Interviewer: The surface this nanobody is to cover is a patch of helices and loops on thioredoxin from Coprothermobacter, with both charged and hydrophobic side chains.

Here is the target: MVEVTAQNFEQEVKSETDKLVLVDFWSEKCEKCMALMPEVEELEKKYADKVKFAKVDAAKDRRFCWSLKVMSLPTFQLYKNGEKVDEITQDVTVDKIEEMINKYL

And here is the starting nanobody: QVQLQESGGGLVQAGGSLRLSCAASGRTSSILIMGWFRQAPGKEREFVAAVERRSGTIYNADSVKGRFTISRDNAKNTVSLQMNSLKPEDTAVYYCAAEAYIDSGGSIRAYWGQGTQVTVSS

Predicted starting complex, target first:
Amino acid sequence: MVEVTAQNFEQEVKSETDKLVLVDFWSEKCEKCMALMPEVEELEKKYADKVKFAKVDAAKDRRFCWSLKVMSLPTFQLYKNGEKVDEITQDVTVDKIEEMINKYL
Amino acid sequence: QVQLQESGGGLVQAGGSLRLSCAASGRTSSILIMGWFRQAPGKEREFVAAVERRSGTIYNADSVKGRFTISRDNAKNTVSLQMNSLKPEDTAVYYCAAEAYIDSGGSIRAYWGQGTQVTVSS
């Protein structure tokens, strides 16, 4: 997954127009986030040709996360043509992430 | 698990000052960060300022940098927003927000206050 911060978000997420961009907001202290990570990595392999996977470390970039209205972890945001089109933040599972992706392909 | 209550909103003339306060109750020891968002009519809620509970690290939105100052009182579980040099475009409902653990290392959740109206007239 591409590591994204406030510094490269425009380039890596907002400027991507060929693929959907899934943004994984996580932190090391979020046990649910860490448990999901291997499953999200497998999902990345499955959708690599259609979806760009990015991750944001919320512990290192809290101001940026708050500026994106990310107040809960885990949170996944989906971008299409530089615009956020969907988000999942409660009761997150890899199946729900996949459902969200397929909704916008 | 965490309840937030804002106070200090009101009407003020442009160029004036106002101080908002937010008191947290409930499971306050689980709070990581507290801060403020605002929502003007017809606009999306936007970040204003935040302060980390443990480190005291402060964050400000560029739009309020130099005019608004966030501060904390961990003993009283409060955060305050001093708003100086107010402009009509600062008119909004101001919401206190907190990010807190909801279990012993699992999920993190956002909590919101009811909001307090700030109106800046020319």

How should I read the comparisons?

Designer: Every structure and outcome here is computed, and none is a measurement of affinity. Each variant is built on the running best and compared with it. Edit positions belong to the binder, and numbering runs sequentially along each chain, without an antibody scheme. The starting design has no reliable predicted placement on the target.

Interviewer: Do I to V at position 33 and A to T at position 50 make the association less stable?

Designer: No, predicted stability is about the same. CDR1 loses a little bulk and CDR2 gains a small polar branch, but the binder's placement stays uncertain. Neither edit is kept.

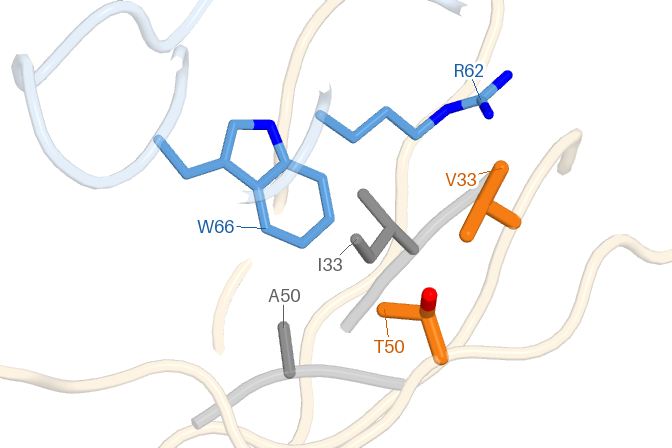
I to V at position 33 and A to T at position 50, with old side chains gray, new ones orange, and target R62 and W66 blue. Throughout, dashed lines are the polar contacts of just the one model drawn; a bond that most other predictions lack is treated as absent in the text.

Interviewer: Is E to K at position 99 an upgrade?

Designer: No, a predicted downgrade, so E99 stays. The edit reverses a charge in CDR3. A lysine may be unwelcome near the target's own lysines and arginines, though without a dependable pose that is only an inference.

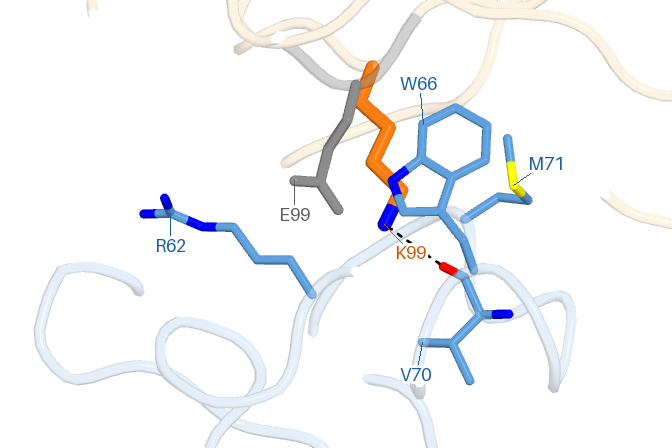
E to K at position 99, with target R62, W66, V70 and M71.

Interviewer: Would G to A at position 105 with G to Q at position 106 make the binder better?

Designer: Probably not; it looks unchanged in the prediction. Replacing glycines generally restricts a loop's motion, but altering CDR3 this way produces no settled pose. The starting design remains the running best.

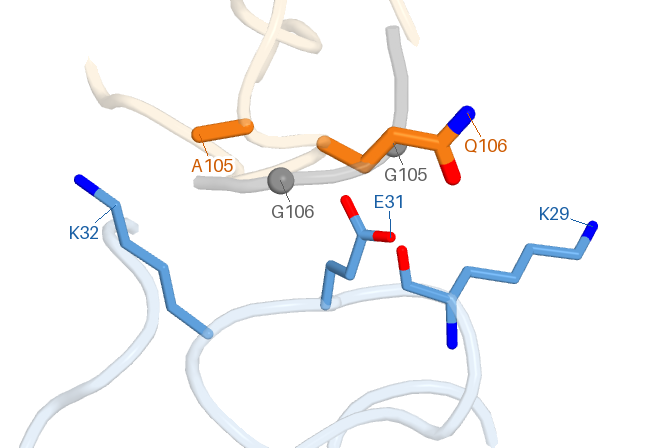
G to A at position 105 and G to Q at position 106, with target K29, E31 and K32.

Interviewer: Can you tell me whether E to R at position 52 with G to R at position 105 damages the interface?

Designer: Yes, predicted binding suffers, and the pair is discarded. CDR2 loses an acid, and both it and CDR3 gain a positive charge. Repulsion from the target is plausible, but there are no trustworthy contacts to pin it on either edit.

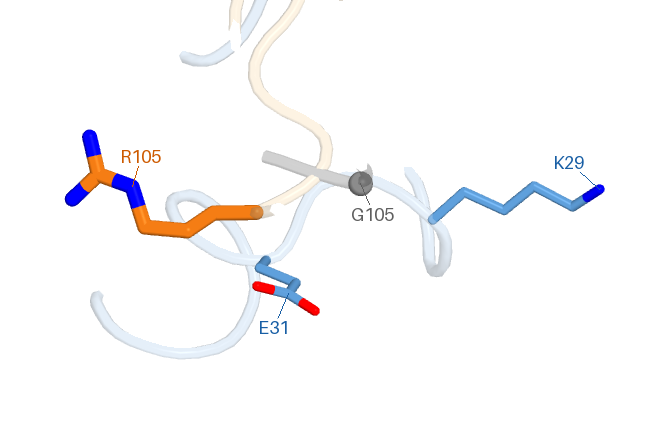
G to R at position 105, with target K29 and E31.

Interviewer: Hypothetically, would E to Y at position 99 with I to M at position 108 make binding worse or better?

Designer: Worse, by the prediction, so neither is kept. CDR3 trades an acid for an aromatic ring, and a branched hydrophobic side chain for a flexible one. With the pose unresolved, I can't say which matters.

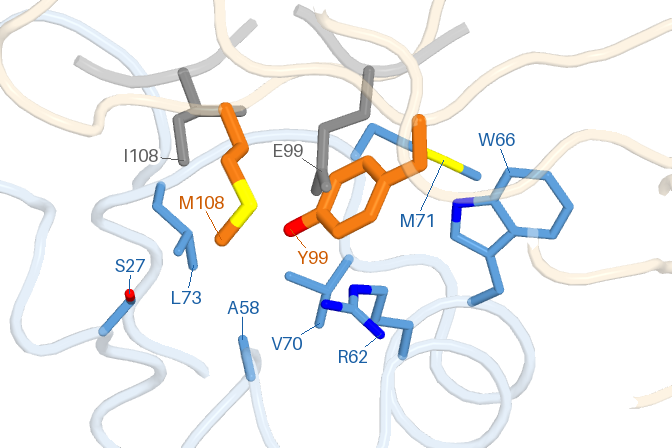
E to Y at position 99 and I to M at position 108, with target R62, W66, M71 and L73.

Interviewer: Suppose I drop I to T at position 58 with G to R at position 105 from the panel. Would I miss a better binder?

Designer: No, drop it; modelled binding declines. CDR2 becomes more polar and CDR3 gains a long, charged side chain. The binder still has no clear placement, so contacts offer no explanation.

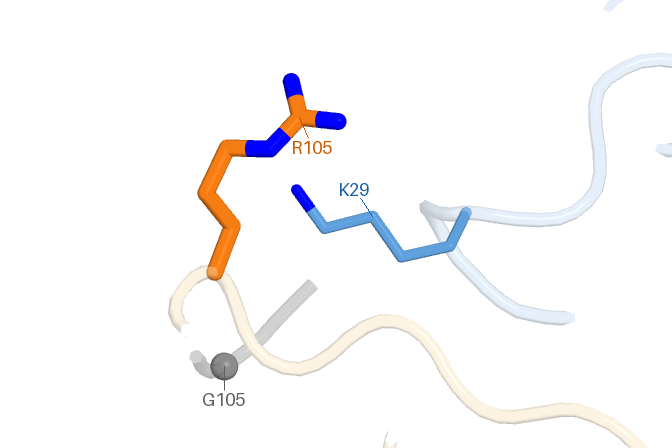
G to R at position 105, with target K29 and the old binder laid onto the new pose.

Interviewer: Do Y to G at position 101 and S to F at position 107 destabilize the association?

Designer: No, computed stability is about the same. CDR3 loses an aromatic ring in one place and gains one in another, without finding a definite seat on the target. Neither edit carries forward.

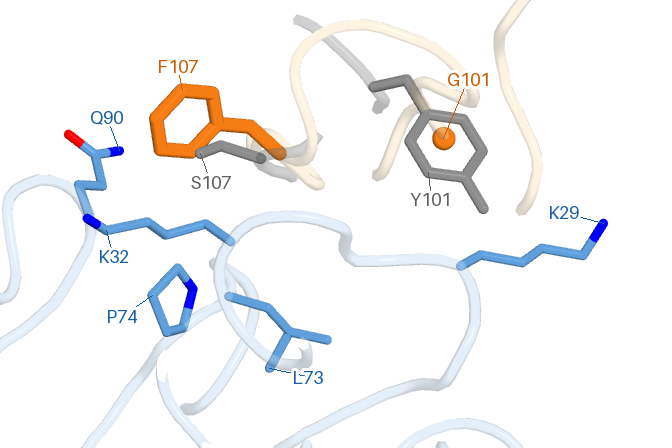
Y to G at position 101 and S to F at position 107, with target K29, K32, L73, P74 and Q90.

Interviewer: Is G to V at position 106 an upgrade?

Designer: No, more of a sidegrade in the prediction. Valine adds bulk and limits backbone freedom in CDR3, yet the pose remains uncertain. The glycine stays.

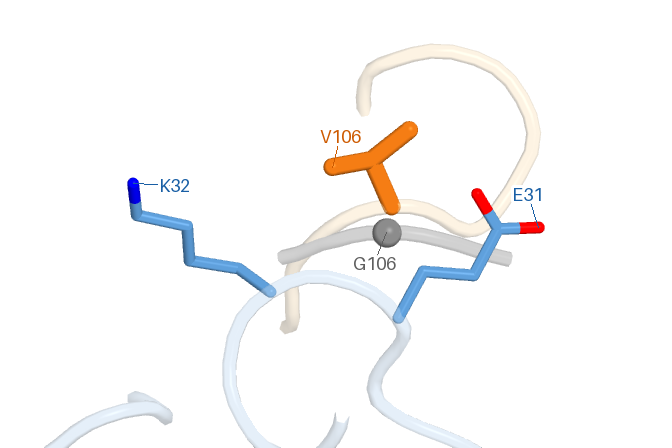
G to V at position 106, with target E31 and K32.

Interviewer: Would L to Q at position 32 with G to W at position 35 improve the binder?

Designer: Probably not; expected binding looks unchanged. CDR1 gains a polar amide and a large ring, substantial chemical changes that still yield no credible pose. Both are left behind.

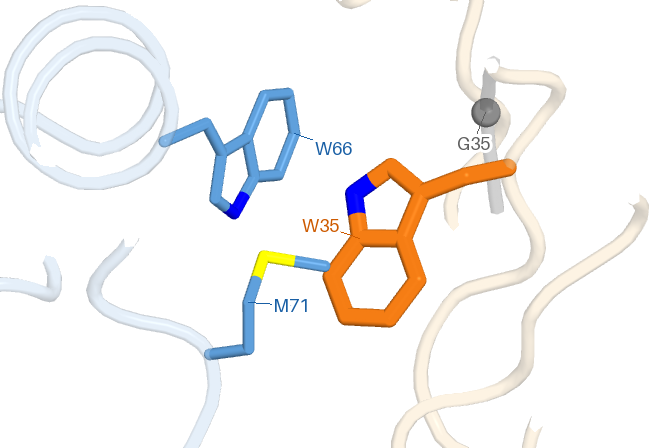
G to W at position 35, with target W66 and M71.

Interviewer: Can you say whether L to Y at position 32 with E to M at position 52 harms the interface?

Designer: Yes, binding is predicted to suffer, so neither is adopted. CDR1 gains an aromatic side chain and CDR2 loses a negative charge. That lost charge could matter against this patch, but the edits come together and the geometry is unknown.

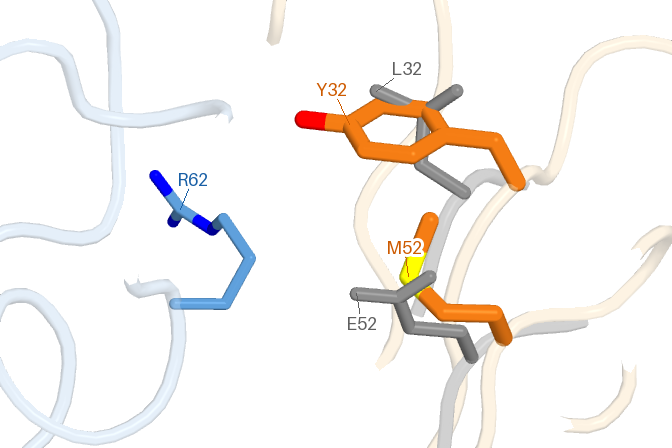
L to Y at position 32 and E to M at position 52, with target R62.

Interviewer: Would E to D at position 52, on its own, make binding worse or better?

Designer: Neither, as modelled. Aspartate keeps the CDR2 charge on a shorter side chain. Since neither version has a reliable pose, this says little about the reach needed there. The running best is still the starting design.

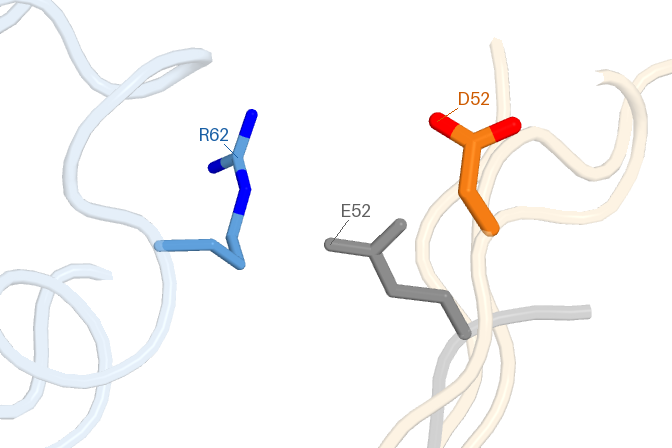
E to D at position 52, with target R62.

Interviewer: Suppose I drop S to T at position 107. Would I miss a better binder?

Designer: Yes, keep it; it is predicted to bind far better and becomes the running best. The binder now has a well-defined pose, with T107 in CDR3 resting against target K32 and P74. Threonine keeps serine's hydroxyl and adds a methyl group, which may suit the proline ring and the lysine's hydrocarbon stem. Its branching may also steady the loop. Hydrophobic bulk alone seems an incomplete explanation, since phenylalanine here brings no gain, although that variant also removes binder Y101.

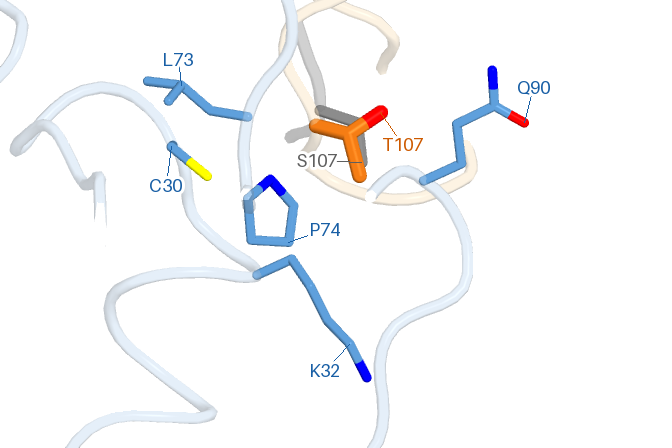
S to T at position 107, with target C30, K32, L73, P74 and Q90.

Interviewer: Does Y to N at position 101 make the association less stable?

Designer: Yes, far less stable in the prediction. In the running best, Y101 of CDR3 lies against target E31 and hydrogen-bonds to it. Asparagine gives up both interactions and bonds to the backbone of target K29 instead. I infer that the small amide cannot replace the ring's reach and packing surface in this pose. Y101 stays.

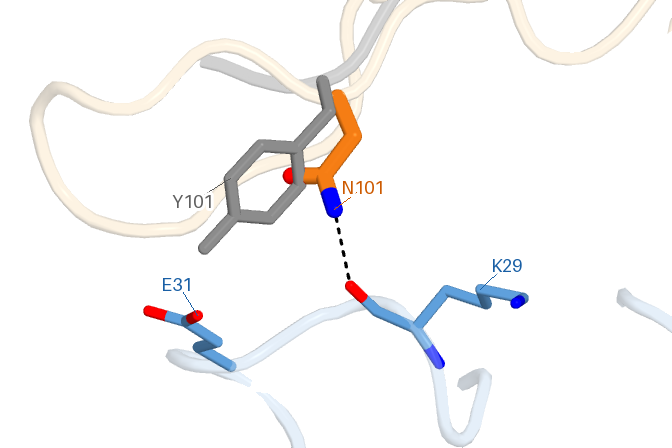
Y to N at position 101, with target K29 and E31.

Interviewer: Is E to L at position 99 with T to M at position 107 an upgrade?

Designer: No, a large predicted downgrade, and the pose becomes uncertain again. Binder E99 forms a salt bridge with target R62 and a hydrogen bond to target W66, and leucine's side chain can make neither. Methionine puts a long, flexible chain where the compact threonine meets target K32 and P74. Either edit could be responsible, and both are rejected.

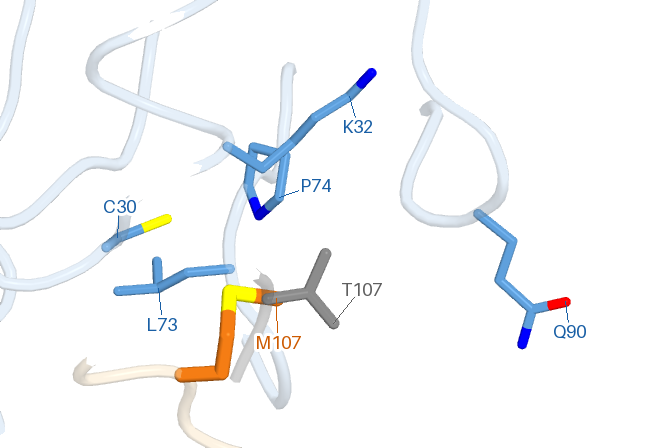
T to M at position 107, with target C30, K32, L73, P74 and Q90.

Interviewer: Would E to D at position 52 with Y to D at position 101 make the binder better?

Designer: Probably not; it looks far worse as modelled. Binder position 52 loses its salt bridge to target R62, position 101 loses its hold on target E31, and neither aspartate finds a lasting partner. Elsewhere, binder Y59 leaves target R62 and W66, and binder E99 loses its hydrogen bond to that tryptophan. New packing, of binder A97 on target W66 and binder E99 on target R62, apparently cannot compensate. The shorter acid at 52 may lack reach now that there is a defined pose, while an acid at 101 may repel target E31. The running best stands.

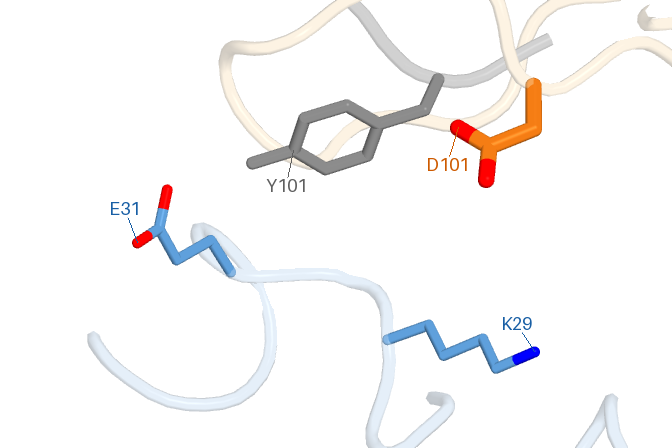
Y to D at position 101, with target K29 and E31.

Interviewer: Could you tell me whether Y to P at position 101 with G to D at position 106 damages the interface?

Designer: Yes, predicted binding suffers badly, and neither edit is kept. Aspartate at 106 preserves glycine's backbone hydrogen bonds with target E31 and K32, but proline at 101 makes no consistent contact. Binder A97 and E99 gain packing against target W66 as binder Y59 loses it, and binder I33 meets target R62. Losing the tyrosine is the likelier cause, given the asparagine result, though this pair doesn't isolate it.

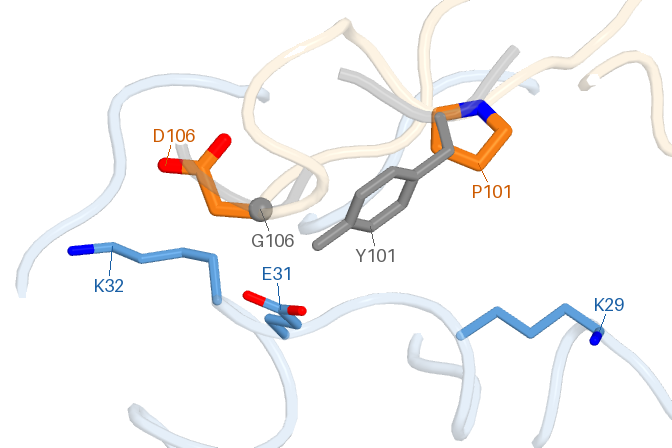
Y to P at position 101 and G to D at position 106, with target K29, E31 and K32.

Interviewer: Hypothetically, would G to R at position 105 with I to T at position 108 make binding worse or better?

Designer: Better, by the prediction, and both join the running best. Glycine at 105 only grazes target K32, whereas arginine lies against target E31 and pairs with it backbone to backbone. At 108, threonine gives up isoleucine's packing against target K29, C30 and L73, but keeps the backbone pairing with L73 and adds a side-chain hydrogen bond to that same backbone.

Elsewhere, binder R45 gains a backbone hydrogen bond to target K69, and binder A97 and E99 settle against target W66. Binder F47 leaves target R63, binder Y59 leaves target W66, and binder Y101 loses its hydrogen bond to target E31, so that bond seems dispensable here. The new bonds may anchor CDR3 better, but neither edit earns the credit alone. Arginine at 105 also appears in the earlier, poorer variants with other partners, so context probably matters.

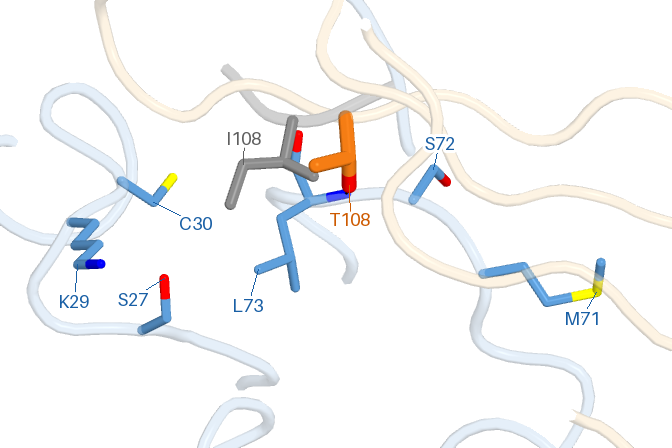
I to T at position 108, with target K29, C30, M71, S72 and L73.

Interviewer: Suppose I drop I to L at position 33 with A to V at position 100. Would I miss a better binder?

Designer: Yes, keep it; computed binding improves, making this the running best. In CDR1, isoleucine touches target R62 and W66, while leucine touches only W66. Position 100 in CDR3 has no persistent target contact before or after. The contacts don't explain the gain, though leucine might fit the ring better or valine might support the loop's shape.

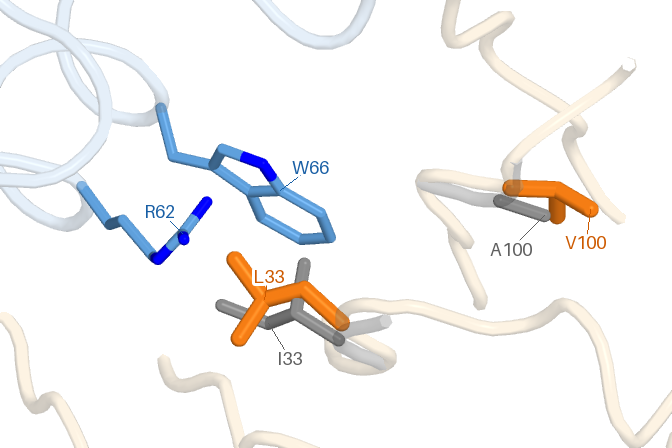
I to L at position 33 and A to V at position 100, with target R62 and W66.

Interviewer: Do E to I at position 99 and R to N at position 109 make the association less stable?

Designer: Yes, much less stable as predicted, so neither is kept. Isoleucine retains the packing against target W66 and M71 but loses glutamate's hydrogen bond to W66. At 109, arginine only brushes target M71, S72 and Q90, whereas asparagine hydrogen-bonds to S72 and Q90. Next door, binder A110 exchanges its backbone pairing with target M71 for a hydrogen bond to target S72. The added bonds apparently don't make up for those lost, though the blame can't be divided between the edits.

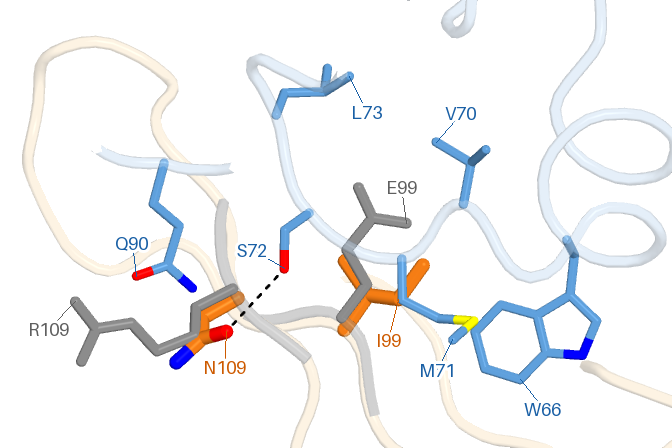
E to I at position 99 and R to N at position 109, with target W66, M71, S72 and Q90.

Interviewer: Which design comes out best overall?

Designer: The one carrying I to L at position 33, A to V at position 100, G to R at position 105, S to T at position 107 and I to T at position 108. It is predicted to bind far better than the start, with a confidently modelled interface.

Its sequence is: QVQLQESGGGLVQAGGSLRLSCAASGRTSSILLMGWFRQAPGKEREFVAAVERRSGTIYNADSVKGRFTISRDNAKNTVSLQMNSLKPEDTAVYYCAAEVYIDSRGTTRAYWGQGTQVTVSS

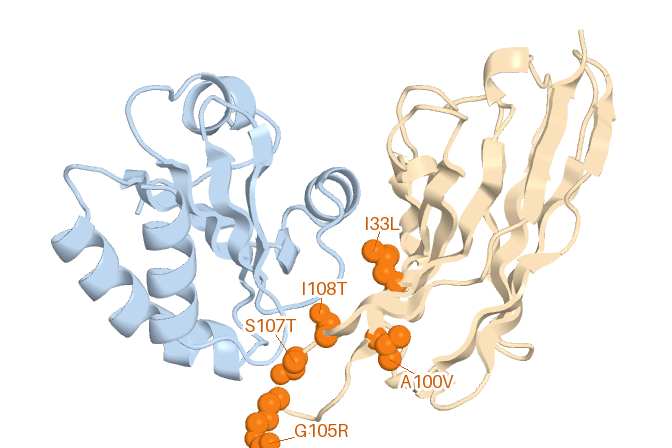
The whole final complex, with the target pale blue, the binder pale orange and the side chains that differ from the start as orange spheres.

Interviewer: So what does this target want from a binder?

Designer: The predictions favor a largely hydrophobic cradle for target W66 and M71. Binder L33, F37, F47, A50 and A97 surround the tryptophan, while binder F37, A110 and W112 meet the methionine. Binder E99 lies against both and hydrogen-bonds to the tryptophan.

Around that core, they favor acids facing the target's positive charges: binder E52 with target R62, binder D62 with target R63, and binder E44 with target K69. Binder L32 and Y59 add packing against target R62. Several of these contacts come from framework positions that no variant tests.

Along the target's edge, they favor a CDR3 that pairs backbone to backbone, with binder R105, T108 and A110 meeting target E31, L73 and M71 respectively. A compact threonine at 107 gives the clearest gain from a single edit. Neither it nor binder Y101 is among the final design's main contacts, so their role there may be to shape the loop.

The predictions argue against replacing binder Y101 once the pose is defined, and against removing the acid at 52 or shortening it in that pose, though the evidence at 52 comes from paired edits. They consistently favor keeping glutamate at 99, since every variant with a positive, aromatic or aliphatic replacement fares worse.